Editing an antibody Fv against an Allomuricauda Arm DNA-binding domain-containing protein

Target: MQKNNRLTINFFTRKHKVQSENLIVYCRITIDGERTDFSINREIKANLWDNNRKRGKGFSSYVISLNKYLDQIYTGLHEAHRLMMAEEKVITPLSIKARFFGEDEGGKTLKQLIAYRNNLCKGIGAEGT

Starting Fv, each chain numbered sequentially: VH: EVQLVESGGGLVQPGGSLRLSCAASGFTFDDNYMHWVRQAPGKGLEWVAKINPELDFKYYADSVKGRFTISADTSKNTAYLQMNSLRAEDTAVYYCSRRGFKRIGAADFYWGQGTLVTVSS VL: DIQMTQSPSSLSASVGDRVTITCRASQDIDYNVAWYQQKPGKAPKLLIYSAFFLQSGVPSRFSGSRSGTDFTLTISSLQPEDFATYYCQQDTLRSLWTFGQGTKVEIK

Predicted starting complex, target first:
Amino acid sequence: MQKNNRLTINFFTRKHKVQSENLIVYCRITIDGERTDFSINREIKANLWDNNRKRGKGFSSYVISLNKYLDQIYTGLHEAHRLMMAEEKVITPLSIKARFFGEDEGGKTLKQLIAYRNNLCKGIGAEGT
Amino acid sequence: EVQLVESGGGLVQPGGSLRLSCAASGFTFDDNYMHWVRQAPGKGLEWVAKINPELDFKYYADSVKGRFTISADTSKNTAYLQMNSLRAEDTAVYYCSRRGFKRIGAADFYWGQGTLVTVSS
Amino acid sequence: DIQMTQSPSSLSASVGDRVTITCRASQDIDYNVAWYQQKPGKAPKLLIYSAFFLQSGVPSRFSGSRSGTDFTLTISSLQPEDFATYYCQQDTLRSLWTFGQGTKVEIK
Repeated sequence: MQKNNRLTINFFTRKHKVQSENLIVYCRITIDGERTDFSINREIKANLWDNNRKRGKGFSSYVISLNKYLDQIYTGLHEAHRLMMAEEKVITPLSIKARFFGEDEGGKTLKQLIAYRNNLCKGIGAEGT
Repeated sequence: EVQLVESGGGLVQPGGSLRLSCAASGFTFDDNYMHWVRQAPGKGLEWVAKINPELDFKYYADSVKGRFTISADTSKNTAYLQMNSLRAEDTAVYYCSRRGFKRIGAADFYWGQGTLVTVSS
Repeated sequence: DIQMTQSPSSLSASVGDRVTITCRASQDIDYNVAWYQQKPGKAPKLLIYSAFFLQSGVPSRFSGSRSGTDFTLTISSLQPEDFATYYCQQDTLRSLWTFGQGTKVEIK
């Protein structure tokens, strides 16, 4: 059976092709030296990104919203990992990513995804907005 | 609920100007892109411009650069498209559309019902 | 720029048929594809986002799939209300939005 693999999730940035002062935020999933990346489809100005913390700097509403979103991704990827271990599935960065995006479940609605995420985070999920 | 309502369309002569408005309700502008997409009669969808009001990022399709200006007024929750030097090929229904990221794995995709712009002599 | 090559441009089908529409992205766009339905005189209606997820209120007969840069919208059993034009869209932040040219689904 599969052992408990060390999962690391980090956020990083790359310059936007059109406006190089703006950074696009990416997520990296690493397990046992293998990795995969994906864009979280959020931007931040270069002077507002902290490379050491892997988070946005300061307390503007924009930065707070971005950091909250990053934390939600972090938590969701860890829960996908936990569930896949309990299901005794093969664990790789790509399989966790596929599970997180619902590729192996096909046709998942936002409502179904929100219900899934709410169980992970103990939050009360809002349907449809 | 999220609603987008376009206005400002009409008939205009070539070389003229129009300003389109997209009034938004049910969300804040602070972490969303607003887009303008157009559809000429009998044709497909063509992206025109986008703005991130929070970051003050503006992007334009090559076909409209230098003629169109996108802007937003966050106090009115409204995006604008100023269209100058209009040409016959700018004739289309103009939709505003919202793209935001509020939840993990979710995308906020909302479209208005469109406003018609006719550029004709 | 990222091109979306959509096929077919039109098809004829009967109620109950399985319908498949494909889009190929000119480069890797990960899962950043949306699918829309549009009826004459109406705004596009989102069906699928992030390649796989159904928008709220969209029937489960609609599904999305991905193989590399090839993306597919499937209607498992076509209904009378499904006769419309369908568009795919790439939705990456690093690029500007681009749409497939559309697929008109007509009654046979």

Every structure and every verdict on binding here comes from computation, not measurement.

Round 1. With heavy-chain F101L and R103E, the modelled interface deteriorates sharply. In the starting design, CDR-H3 rests F101 on the target's N41 and R42, with a backbone hydrogen bond to the latter, while R103 grazes target Y69. The variant has no reliable pose, so the lost ring and the reversed charge cannot be judged separately.

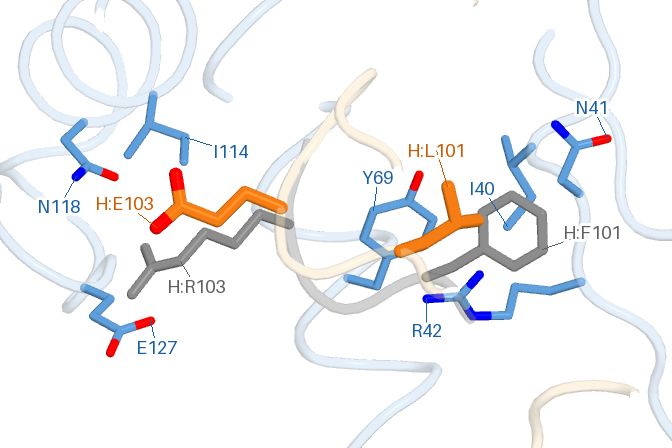
Heavy-chain F101L and R103E with target N41, R42 and Y69; in the close-ups, old side chains are gray, new ones orange and target residues blue. Only one of the repeated predictions is pictured each time, with dashes for its possible hydrogen bonds; some don't hold up in repeat predictions, and the text doesn't count them.

Round 2. Heavy-chain E54Y and I104Y, together with light-chain F52Y, send computed binding far down. E54 lies against the target's Y62, I104 against its Q72, F100 and R117, and F52 against its E103. Each tyrosine adds bulk at an existing contact, so crowding is plausible, but the model is too uncertain to show it.

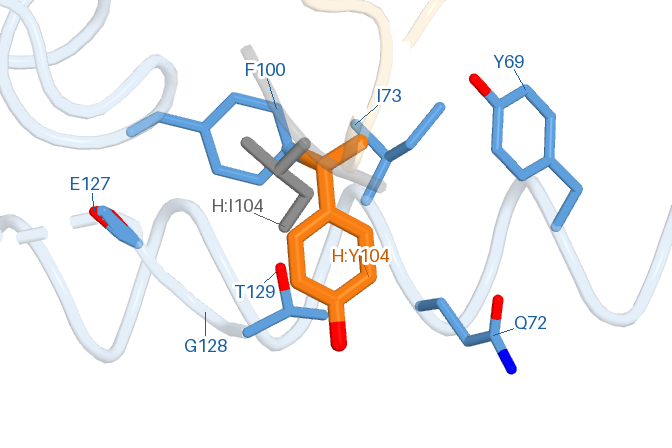
Heavy-chain I104Y with target Y69, Q72, I73 and F100.

Round 3. Heavy-chain F57L, R99M and F101Y leave predicted affinity about level. As the pose shifts, position 57 trades target E43 for Q19 while keeping N22, and M99 gives up a faint contact with target N41. The new tyrosine lies on the target's R42 and Y69, without the old backbone bond. Light-chain gains at target F101 and N41 may offset heavy-chain losses around target H16 and Q19. The starting design remains the incumbent.

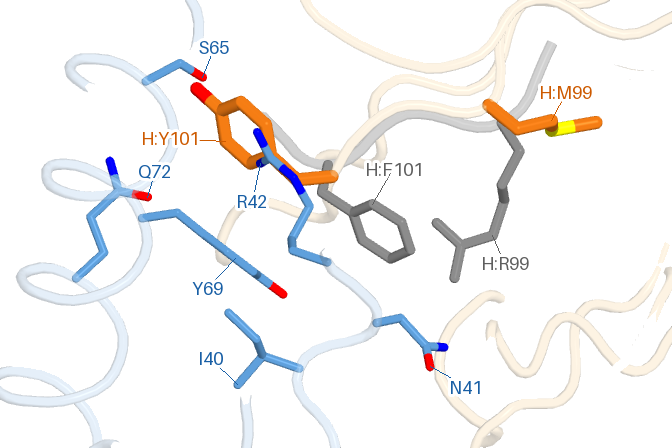
Heavy-chain F101Y and R99M with target N41, R42 and Y69.

Round 4. On making heavy-chain F101I and light-chain L93I, the modelled interface improves. I101 packs on target Y69, where the phenylalanine engaged N41 and R42. In CDR-L3, I93 keeps the leucine's packing along the target's N41 to E43 and adds I24, though its backbone bond to target H16 goes. Branched aliphatic side chains may fit these hydrophobic neighbours well, but neither edit can claim the gain alone. Both are carried forward.

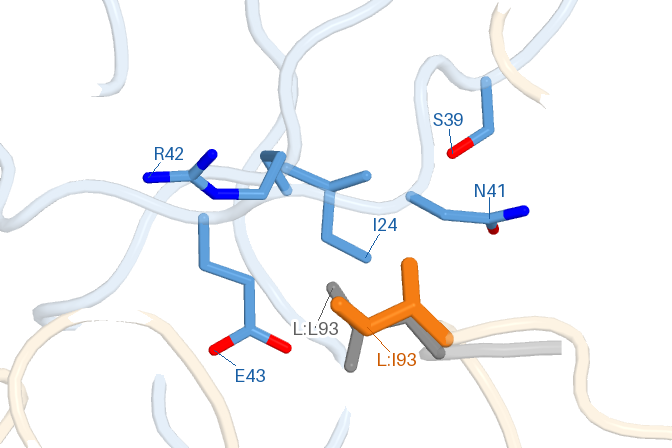
Light-chain L93I with target I24, N41, R42 and E43.

Round 5. Heavy-chain K58T joins light-chain V33L and R94D, and predicted affinity is higher. Positions 58 and 33 make no steady contact before or after. R94 only brushes the target's I24 and Y26, whereas D94 packs on I24 and forms a backbone hydrogen bond with K17. Heavy-chain D56 also gains a salt bridge to target K45. Shedding positive charge near target lysines may help, although no edit is isolated. This becomes the incumbent.

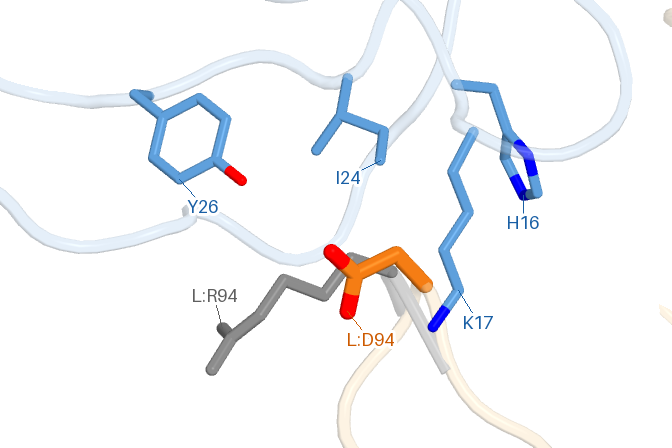
Light-chain R94D with target H16, K17, I24 and Y26.

Round 6. After heavy-chain N52L and light-chain D30G and Y31F, computed binding drops steeply, and no convincing pose emerges. N52 hardly reaches target Y62, but in CDR-L1, D30 forms a salt bridge with target K97 and Y31 hydrogen-bonds to target E103. Removing both the carboxylate and the hydroxyl probably strips this loop of its polar anchors.

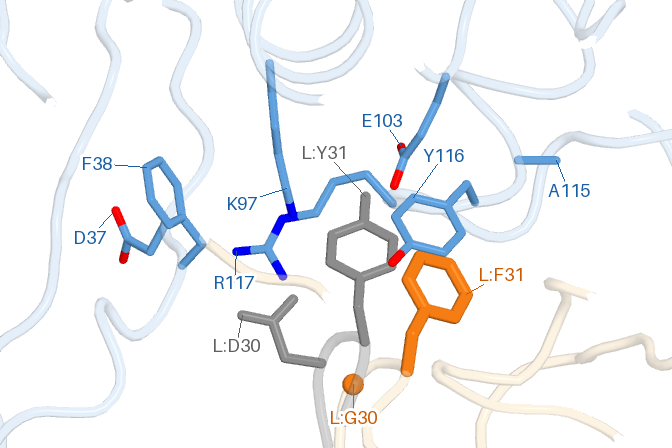
Light-chain Y31F and D30G with target K97 and E103.

Round 7. Combining heavy-chain Y33W and F57R with light-chain D30G makes the modelled interface deteriorate badly. In the incumbent, Y33 hydrogen-bonds to target E43, and F57 covers the target's H16, V18 and Q19. Tryptophan lacks the hydroxyl, arginine puts charge on a packing surface, and glycine again forfeits the bridge to target K97. Without a trustworthy pose, any of these could be responsible.

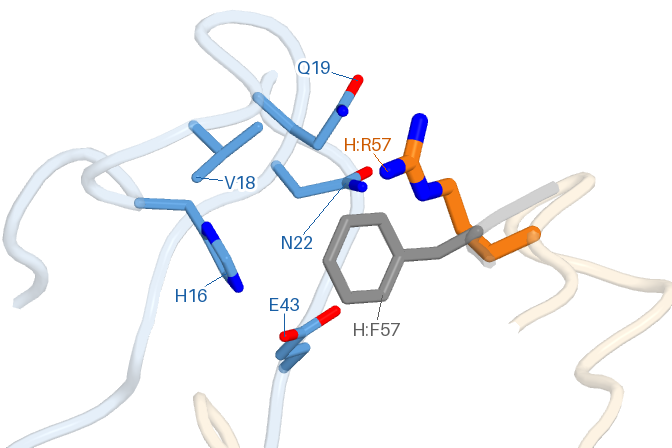
Heavy-chain F57R with target H16, V18, Q19 and E43.

Round 8. Predicted affinity is much lower with heavy-chain R103V and light-chain F52I. Where arginine only skims target Y69, valine makes a backbone bond to it and packs on the target's I40, F100 and F101. However, I52 keeps only target E103 of the G102 and E103 pair, and the pose moves, breaking the salt bridge from heavy-chain D56 to target K45. A better-packed residue need not mean a better interface.

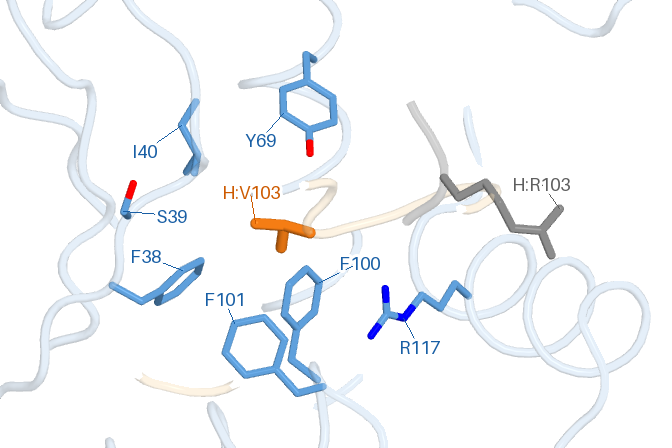
Heavy-chain R103V with target I40, Y69, F100 and F101, the old binder laid onto the new pose.

Round 9. Heavy-chain D31G and R99I plus light-chain D91L leave computed binding essentially unchanged. Neither aspartate has a steady contact in the incumbent, and their replacements merely skim target Y62 and N41, respectively. I99 loses the arginine's hydrogen bond to the target's N41 backbone, perhaps compensated by a new one from heavy-chain Y59 to target H16. The incumbent stays.

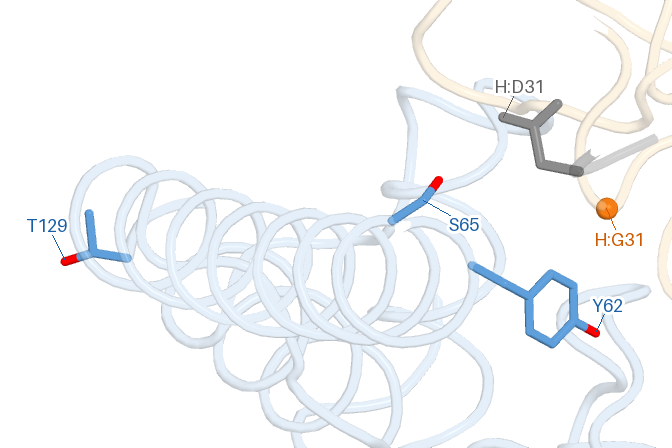
Heavy-chain D31G with target Y62 and S65.

Round 10. With heavy-chain N52I and R103G and light-chain D94E, computed binding goes down. I52 gains packing on the target's E43 and Y62, while G103 remains peripheral. The longer E94 hydrogen-bonds to target Y26 in place of the backbone bond to K17. In the shifted pose, heavy-chain Y33 bonds to the backbone of target E43 instead of its side chain, and the salt bridge to target K45 disappears; these changes may outweigh the gains.

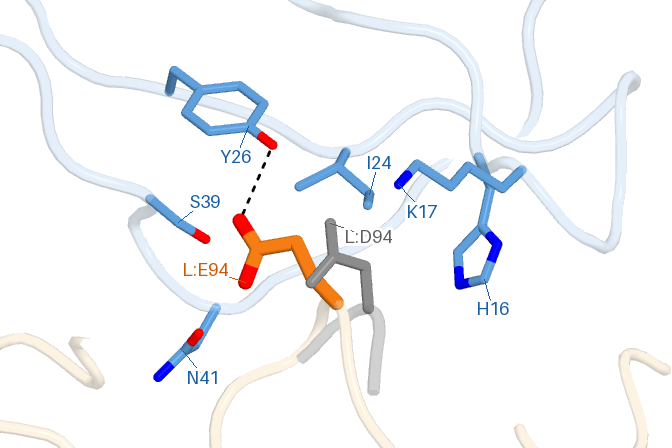
Light-chain D94E with target K17, I24 and Y26.

Round 11. Heavy-chain G105F comes with light-chain D30N and F53R, and the modelled interface improves. F105 packs on the target's helical F100 and F101, which glycine could scarcely reach, while R53 gives up the old ring's packing on that F101. The heavy chain thus seems to take over this aromatic patch. N30 holds target K97 by a hydrogen bond, suggesting that the charge is dispensable. The pose adjusts, and heavy-chain D31 and E54 now hydrogen-bond to target S65 and S61, respectively. All three edits are kept, with the credit shared.

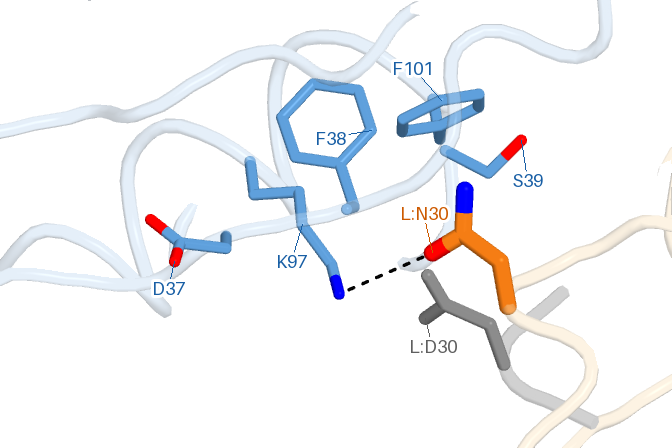
Light-chain D30N with target F38, K97 and F101.

Round 12. Heavy-chain K102G and light-chain D91N bring a large fall in predicted affinity. K102 only brushes the target's R42, S65 and Y69, and glycine retains just the touch on R42. N91 loses the aspartate's backbone bond to target N41, and the bonds to target S61 and S65 go too. Glycine may loosen CDR-H3, but the paired edits leave that uncertain.

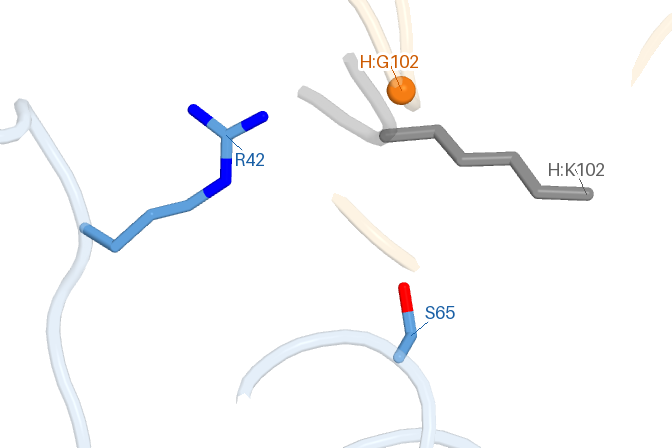
Heavy-chain K102G with target R42 and S65.

Round 13. For heavy-chain Y33E with light-chain F52I and D91N, predicted affinity is lower. E33 replaces a hydrogen bond and packing on target E43 with a nearby like charge, a likely source of repulsion. I52 preserves the contacts with target G102 and E103, while N91 again lets go of target N41.

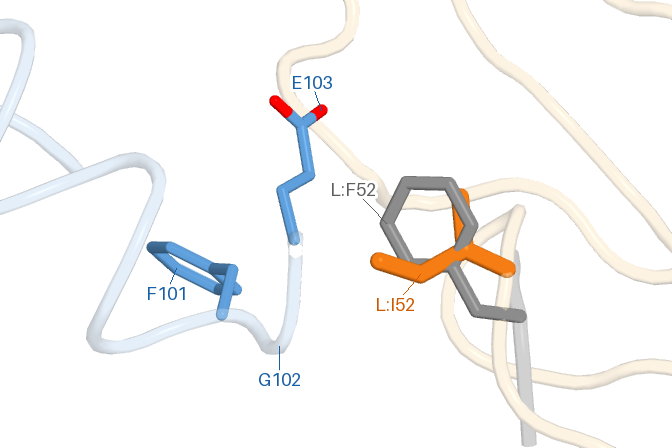
Light-chain F52I with target F101, G102 and E103.

Round 14. Under heavy-chain G100S and K102G, computed binding goes down heavily. Position 100 has no steady contact either way, and position 102 stays marginal, so their own contacts explain little. Elsewhere, heavy-chain I104 leaves target I73, and the bonds from heavy-chain E54 to target S61 and light-chain D91 to target N41 vanish. Moving a glycine within CDR-H3 may alter the loop's shape. K102G is shared with round 12, making it a suspect.

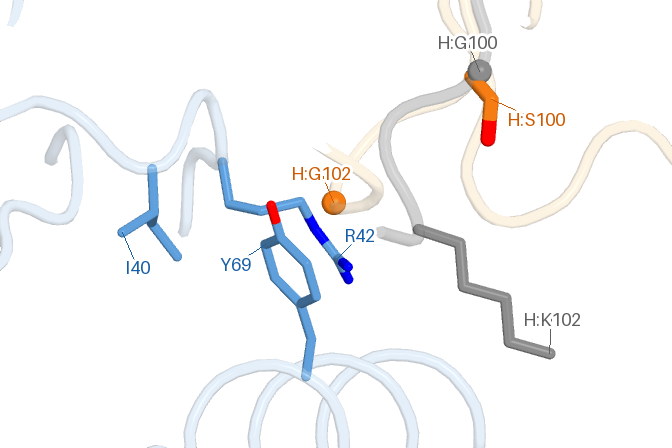
Heavy-chain K102G and G100S with target I40, R42 and Y69, the old binder laid onto the new pose.

The best design is that of round 11, with a confidently modelled interface and far higher predicted affinity than the start. It carries heavy-chain K58T, F101I and G105F, and light-chain D30N, V33L, F53R, L93I and R94D.

Final Fv: VH: EVQLVESGGGLVQPGGSLRLSCAASGFTFDDNYMHWVRQAPGKGLEWVAKINPELDFTYYADSVKGRFTISADTSKNTAYLQMNSLRAEDTAVYYCSRRGIKRIFAADFYWGQGTLVTVSS VL: DIQMTQSPSSLSASVGDRVTITCRASQDINYNLAWYQQKPGKAPKLLIYSAFRLQSGVPSRFSGSRSGTDFTLTISSLQPEDFATYYCQQDTIDSLWTFGQGTKVEIK

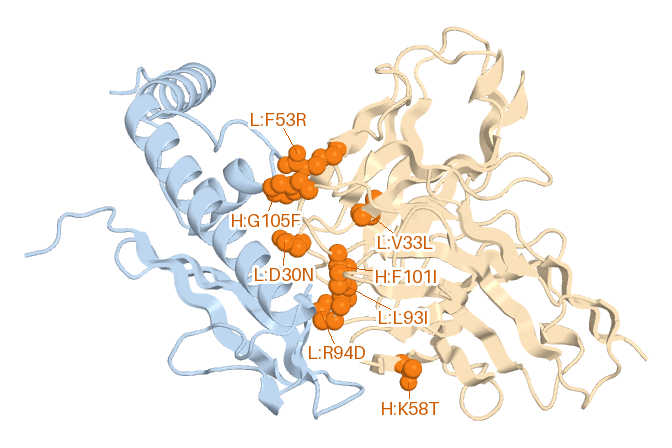
The whole final complex, with the target pale blue, the binder pale orange and side chains that differ from the start as orange spheres.

The predictions favor hydrophobic cover for the target's Y69, I73, F100 and F101, supplied by heavy-chain I104 and F105. Along the target's N41 to E43, they favor isoleucines at heavy-chain 101 and light-chain 93, with backbone hydrogen bonds, and heavy-chain Y33 as a donor to target E43. Heavy-chain F57 and Y59 provide rings for the surface around target N22, while polar heavy-chain D31 and E54 meet target S65 and S61. On the light chain, the preferred pattern is a hydrogen-bond acceptor at 30 for target K97, tyrosine at 31 for target E103, and aspartate at 94 beside target I24 and Y26.

Since edits always came in groups, the cautions are provisional. The predictions argue against an acid facing target E43, stripping the polar groups from CDR-L1, and replacing heavy-chain K102 or R103, however slight their direct contacts look.